# Fitting a Helical Minibinder to a GNAT Acetyltransferase

A surface that mixes charged side chains, exposed backbone and nonpolar patches poses a chemical problem: a binder must cover it without burying polar groups that have no partner. The target here was such a surface on a GNAT family acetyltransferase from Lactobacillaceae.

Target sequence: MNLQLKELERNELLDFWNLAFSKPDAEWTKWNDPYFHDKLPEKQKFIDLDLENSYVQNPMRKIIWVDNTMVGMVSAHYEDEPLKQWLDVGVVIYKQDSWHHGIGKTALKQWIDELFEMTPLPHIGLTTWSGNYRMIALTESLSLKKEAEVRQVRFWQNKYWDSVKYGVLRSEWMQ

Starting binder, 73 residues: GLTLLQLKYRMYLIAQDIKDILERYGFKKEAIQIKRKAKDEVKAAEAAGASPDELLQIFKDAMLKYAEELAAQ

The predicted pose of the binder on its target:
Amino acid sequence: MNLQLKELERNELLDFWNLAFSKPDAEWTKWNDPYFHDKLPEKQKFIDLDLENSYVQNPMRKIIWVDNTMVGMVSAHYEDEPLKQWLDVGVVIYKQDSWHHGIGKTALKQWIDELFEMTPLPHIGLTTWSGNYRMIALTESLSLKKEAEVRQVRFWQNKYWDSVKYGVLRSEWMQ
Amino acid sequence: GLTLLQLKYRMYLIAQDIKDILERYGFKKEAIQIKRKAKDEVKAAEAAGASPDELLQIFKDAMLKYAEELAAQ
Repeated sequence: MNLQLKELERNELLDFWNLAFSKPDAEWTKWNDPYFHDKLPEKQKFIDLDLENSYVQNPMRKIIWVDNTMVGMVSAHYEDEPLKQWLDVGVVIYKQDSWHHGIGKTALKQWIDELFEMTPLPHIGLTTWSGNYRMIALTESLSLKKEAEVRQVRFWQNKYWDSVKYGVLRSEWMQ
Repeated sequence: GLTLLQLKYRMYLIAQDIKDILERYGFKKEAIQIKRKAKDEVKAAEAAGASPDELLQIFKDAMLKYAEELAAQ
């Protein structure tokens, strides 16, 4: 498996939209913070507003390529804006037939490697929810520590779920 | 000396800071165009053999130059 993390280029915007957002009921939407009920962006609006969407040539949002095919995205954002001391990461595999091949784990490992090289920060975090057992298993398989559990703050499917925070220190990751 | 990844991160932070300032004054589209122009200068300098440390300074200077030009309008 040849997995690469690459910034999105402007001429790839349509391909990325087709991958990520062309199917409003795609399976990934049921796992990626579904309690927000986010609307997927409309194609023409996404293309026309690409500069405001901040996807193109963004070192904090990289496309996961496997064997020259786009399959997903890794991302980072500051949990503590405007302090910019606490990066939280995400991974989404949009292409469902790419699930269950270790792509998410491999991509997230490379992403954390890159972020520790890219930044001087001592900590990388990941937030998920207690119903996302796939992300929890993936995260724990990379030996990230559970750092916080905010009980019953995520409402989805007529049930309250927890917000769960994981993290790893640079010194732990580099050993 | 900066690695390429470190350069991109530092350019990103500079661009975000200037974008945040310009957006407060209603210049969202202009902030995006300034970033593009500054990145074009970095690309040209990279092709000319500038080091990552030099590229960072070029980016800082270009971002400031274009922001000052905007403010003069």

All structures and shifts in binding were predicted by computation, and none was checked by measurement. Each step changed the best design so far, called the reference, and was compared with it.

## The first helix and target E7

Step 1 was K8R, in the binder's first helix, where lysine formed a salt bridge with target E7. Its predicted effect on binding was favorable. Arginine kept the bridge, hydrogen-bonded to the backbone of target Q57 and packed against P59, although binder L13 lost its packing on target Y78. The broad guanidinium group probably served more partners than lysine's amine could. This variant became the reference.

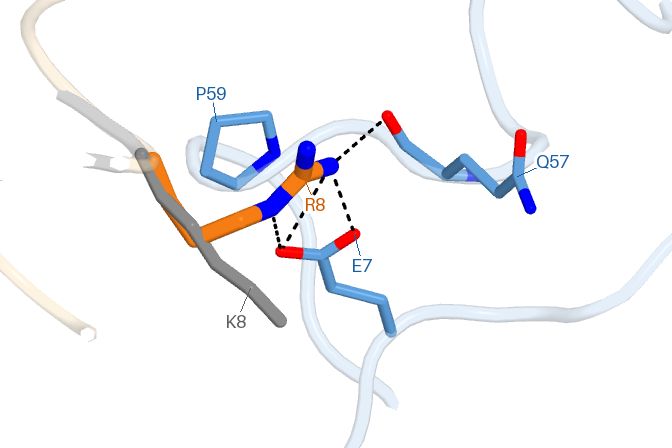
K8R beside target E7, Q57 and P59, with the old side chain gray, the new one orange and target residues blue. Only one of the repeated predictions is pictured each time, with dashes for its possible hydrogen bonds; a bond that most other predictions lack is treated as absent in the text.

## The second helix and target R10

Step 2 combined R36F + S51T. Binder R36, in the second helix, paired with target E52 but lay near the like charge of R10; binder S51, in a loop, had no steady target contact. The computed effect on binding was positive, and both changes were kept. F36 packed against target N53 and V56, while T51 remained unengaged. Trading repulsion for packing was a plausible cause, though this step did not separate the two changes.

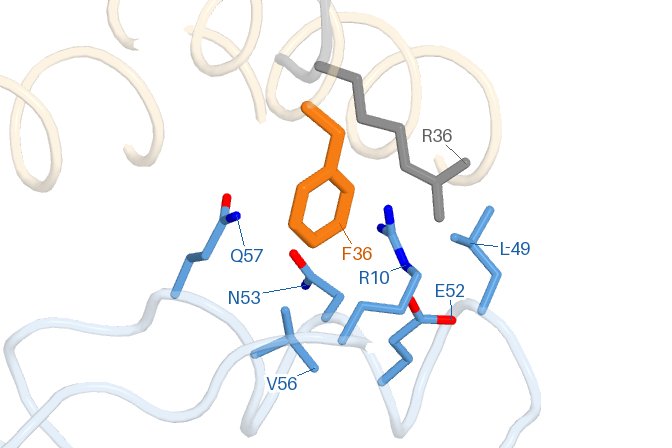
R36F with target R10, E52, N53 and V56.

Step 3 was I32Y, one turn away, where isoleucine rested against target L49, D50 and N53. Predicted binding improved, and the change joined the reference. Tyrosine hydrogen-bonded to target R10 and D50 and packed against both and L51. Binder K28 gained packing on target L51 and a salt bridge with E52, and binder F36 reached target Q57, while binder K35 and F36 let go of target N53. A ring with a polar tip apparently suited this partly charged patch.

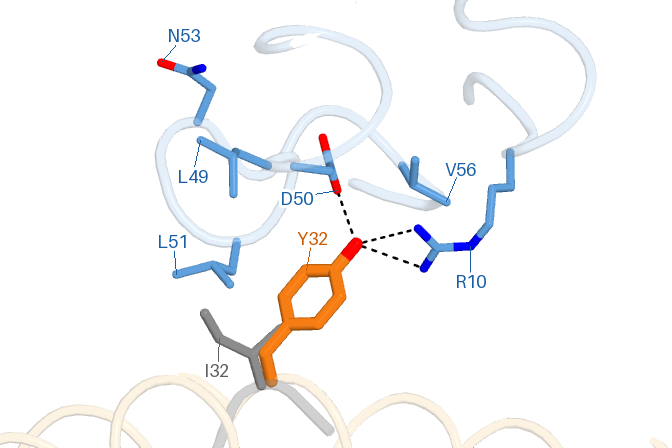
I32Y with target R10, L49, D50, L51 and N53.

## Contacts along both helices

Step 4 combined L5V + K39L. Binder L5, in the first helix, packed against target E114, E117 and M118; binder K39, in the second, hydrogen-bonded to the backbone of target Q57. Following these changes, the binder was predicted to bind far more weakly, so neither was kept. Valine no longer reached E114, leucine only grazed Q57, and binder T3 lost its hydrogen bond to target E117. Either the shorter side chain or the missing amine could have been responsible.

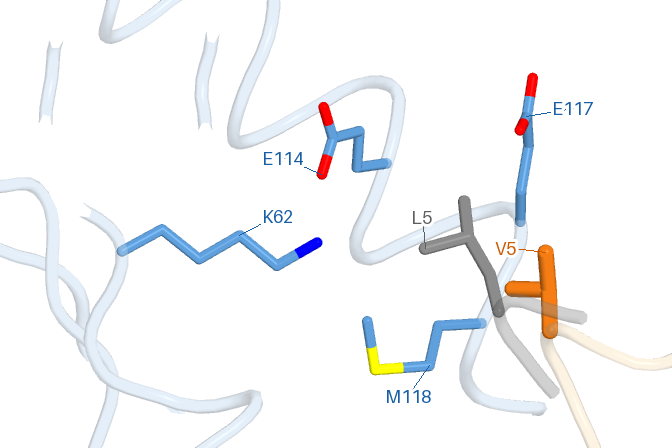
L5V with target E114, E117 and M118.

Step 5, R8Y, replaced the arginine that linked target E7 and the Q57 backbone. In this variant the modelled interaction was greatly weakened, and R8 stayed. Tyrosine scarcely met target E7 and P59. Farther away, binder K28 lost both its partners and binder Y32 lost its bond to target R10. An uncharged ring could not form the salt bridge, which may have helped seat the whole binder.

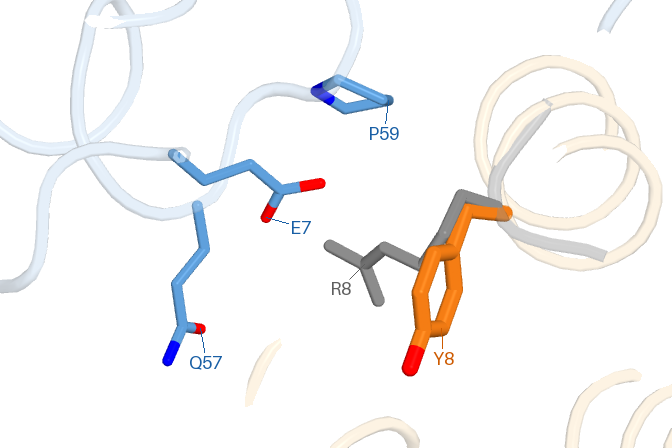
R8Y with target E7, Q57 and P59.

Step 6 was L13M, at a first-helix leucine that only brushed target Y78 and K84. The change was predicted to be roughly affinity-neutral, and the reference kept leucine. Methionine packed against both target residues, but the closer contact brought no clear gain, perhaps because it lay at the interface's edge.

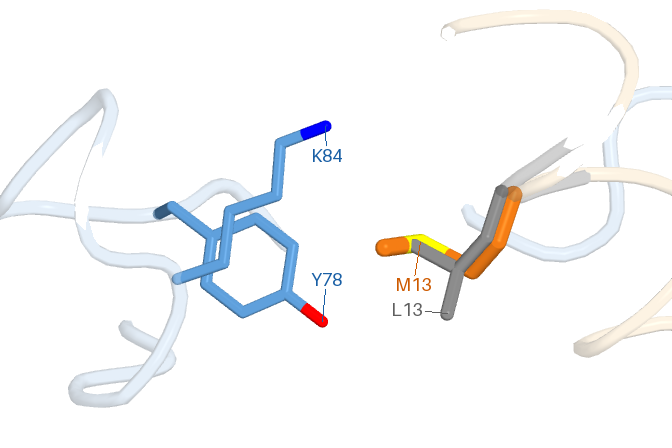
L13M with target Y78 and K84.

Step 7, Y32F, removed the hydroxyl from the binder tyrosine that contacted target R10, D50 and L51. Its predicted effect on binding was strongly unfavorable, and it was discarded. Phenylalanine packed against target L51 and E52 with neither hydrogen bond, and binder K28 lost its contacts with those same residues. The hydroxyl had probably held the ring in place.

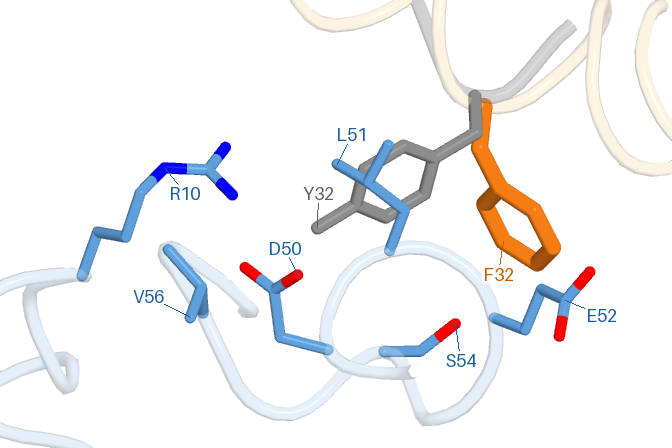
Y32F with target R10, D50, L51 and E52.

Step 8 combined L5N + Y32W, replacing the leucine against target E114, E117 and M118 and the tyrosine bonded to target R10 and D50. The computed effect on binding was sharply negative, and the reference stood. Asparagine hydrogen-bonded to E117 and touched M118, while tryptophan packed only on target E52. Binder R8 lost its bond to target Q57, and binder K28 disengaged. Reduced nonpolar packing and an ill-fitting ring were both possible causes.

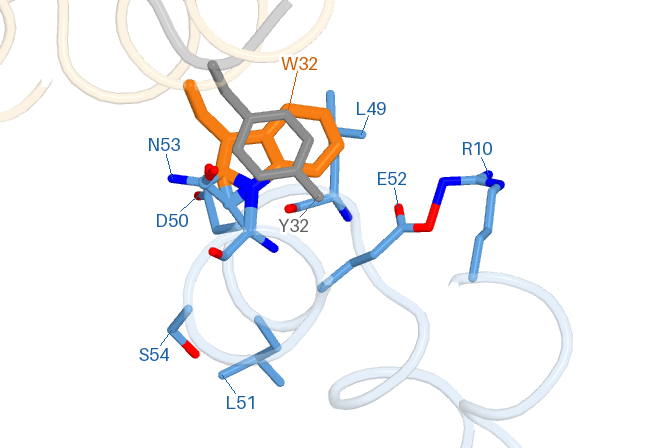
Y32W with target R10, D50, L51 and E52.

## Around the target loop from V56 to M60

Step 9 was F36S, at the binder ring lying against target V56 and Q57. Predicted binding deteriorated greatly, so F36 stayed. Serine made no lasting contact, binder Y32 gained packing on target E52 but lost its bond to D50, and K28 again lost its partners. Serine was probably too small to reach the loop and support the neighboring contacts.

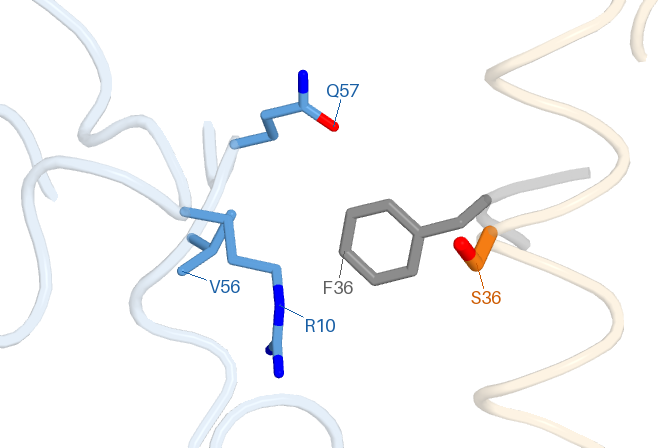
F36S with target R10, V56 and Q57.

Step 10, Y12S, replaced the first-helix tyrosine that covered target P59 and M60. The resulting binder was expected to bind much more weakly and was set aside. Serine touched only P59, and binder Y32 no longer packed on target R10. Proline and methionine both pack well against aromatic rings, so lost coverage was the likely reason.

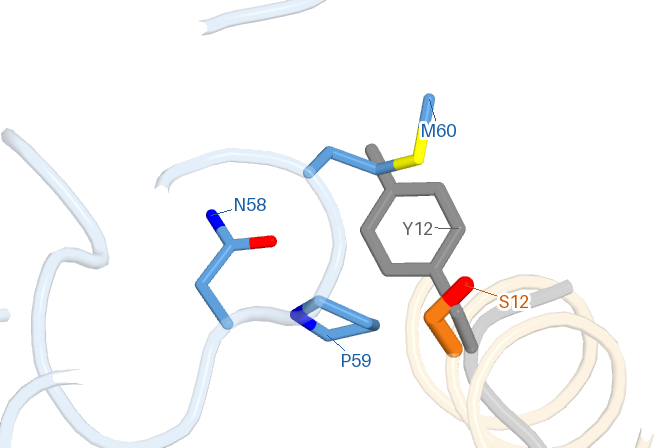
Y12S with target N58, P59 and M60.

Step 11, Y32H, returned to the binder tyrosine set against target R10, D50 and L51. The modelled interaction was weakened, though less severely than with phenylalanine, and tyrosine was retained. Histidine packed only on L51. It can form hydrogen bonds, but was probably too short to reproduce those of tyrosine.

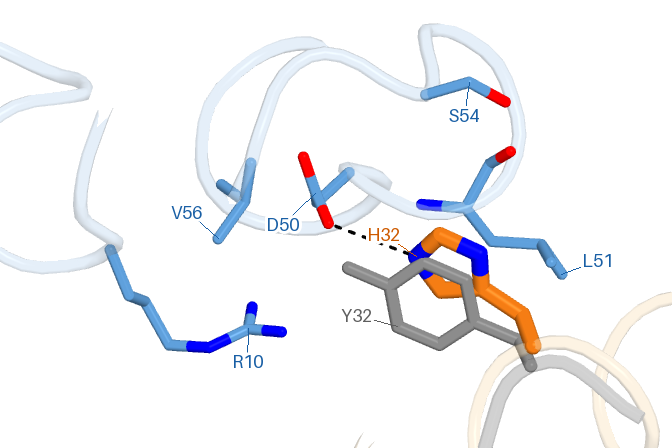
Y32H with target R10, D50 and L51.

Step 12 was F36L, again at the ring against target V56 and Q57. It was predicted to be strongly affinity-reducing and was not kept. Leucine found no stable partner, and binder Y32 lost its packing on target R10. Nonpolar character alone seemed insufficient without the ring's reach and flat face.

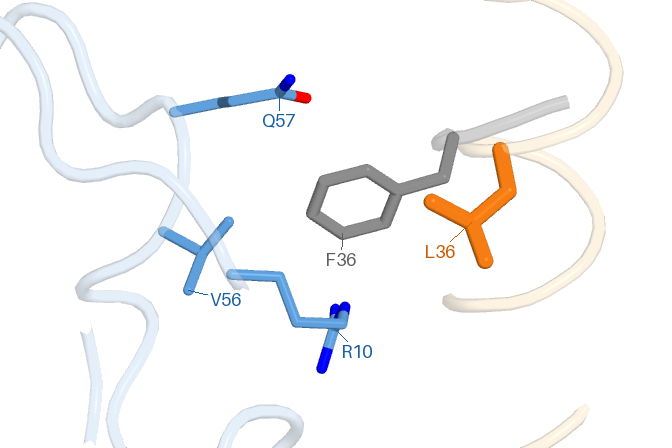
F36L with target R10, V56 and Q57.

Step 13, R8Q, exchanged the binder arginine that held target E7 and the Q57 backbone. Its predicted effect on binding was very unfavorable, leaving the reference unchanged. Glutamine hydrogen-bonded to target K62 instead. Binder Y32 picked up target E52, but binder Q6 left target M118 and K28 lost its contacts. As with tyrosine, the missing positive charge was the likely problem.

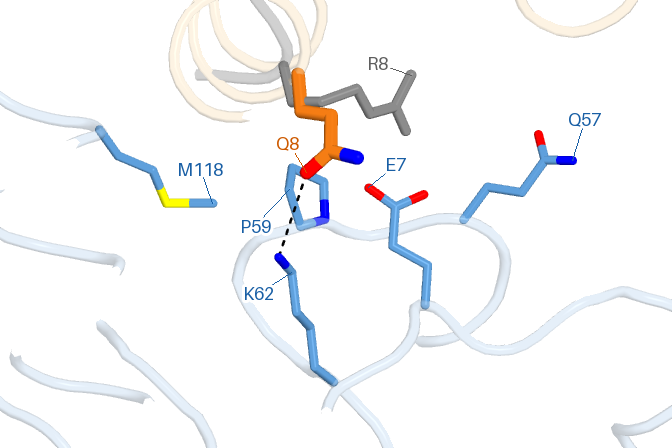
R8Q with target E7, Q57 and K62.

Step 14 combined L5I + Y12G, at the binder residues covering target E114, E117 and M118 and target P59 and M60, respectively. The computed effect on binding was strongly negative, and both changes were dropped. No reliable bound arrangement emerged, so contacts could not explain the result. Glycine removed the ring and tends to destabilize helices, but isoleucine may also have contributed.

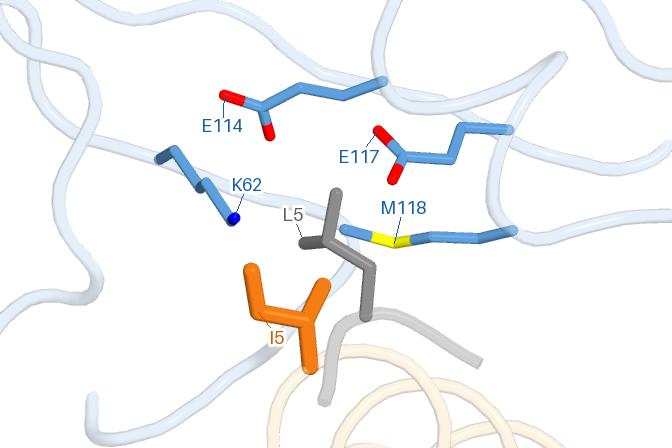
L5I with target E114, E117 and M118.

Step 15 was F36K, replacing the binder phenylalanine packed on target V56 and Q57. Predicted binding deteriorated sharply, and the change was rejected. Lysine made no persistent contact, binder K28 lost its partners, and binder Y32 stopped packing on target R10. The change removed the ring and probably put positive charge back near R10.

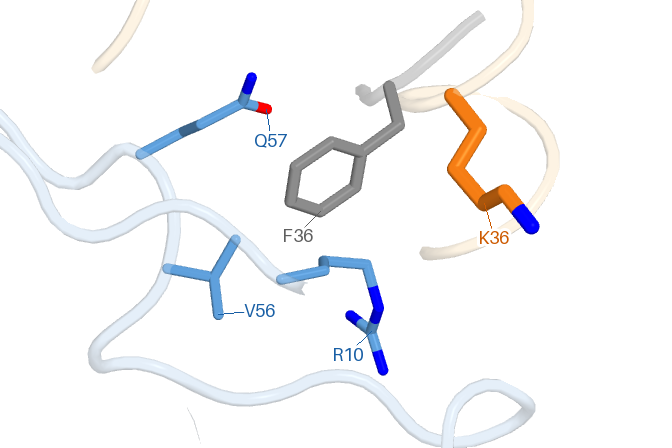
F36K with target R10, V56 and Q57.

## The complete interface

The best design was the one reached in step 3, carrying K8R + I32Y + R36F + S51T. It was predicted to bind far better than the starting binder, and its interface was modelled with confidence.

Final sequence: GLTLLQLRYRMYLIAQDIKDILERYGFKKEAYQIKFKAKDEVKAAEAAGATPDELLQIFKDAMLKYAEELAAQ

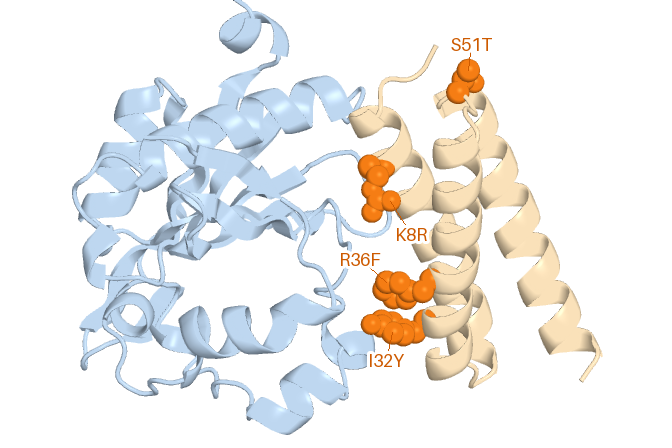
The final complex, with the target pale blue, the binder pale orange and side chains that differ from the start as orange spheres.

On the binder's first helix, the predictions favored arginine at position 8, joining target E7 to the Q57 backbone, and tyrosine at 12, covering target P59 and M60. On the second helix, they favored tyrosine at 32, bonding to target R10 and D50, and phenylalanine at 36, lying against target V56 and Q57.

Binder L5 and K39 were best left alone, although neither was changed by itself. Binder T3, Q6, Y9 and K28 also contacted the target but were never varied, while position 13 tolerated either leucine or methionine.

The predictions disfavored neutral replacements at binder position 8, a small side chain at 12, rings lacking tyrosine's hydroxyl at 32, and small, aliphatic or positively charged side chains at 36.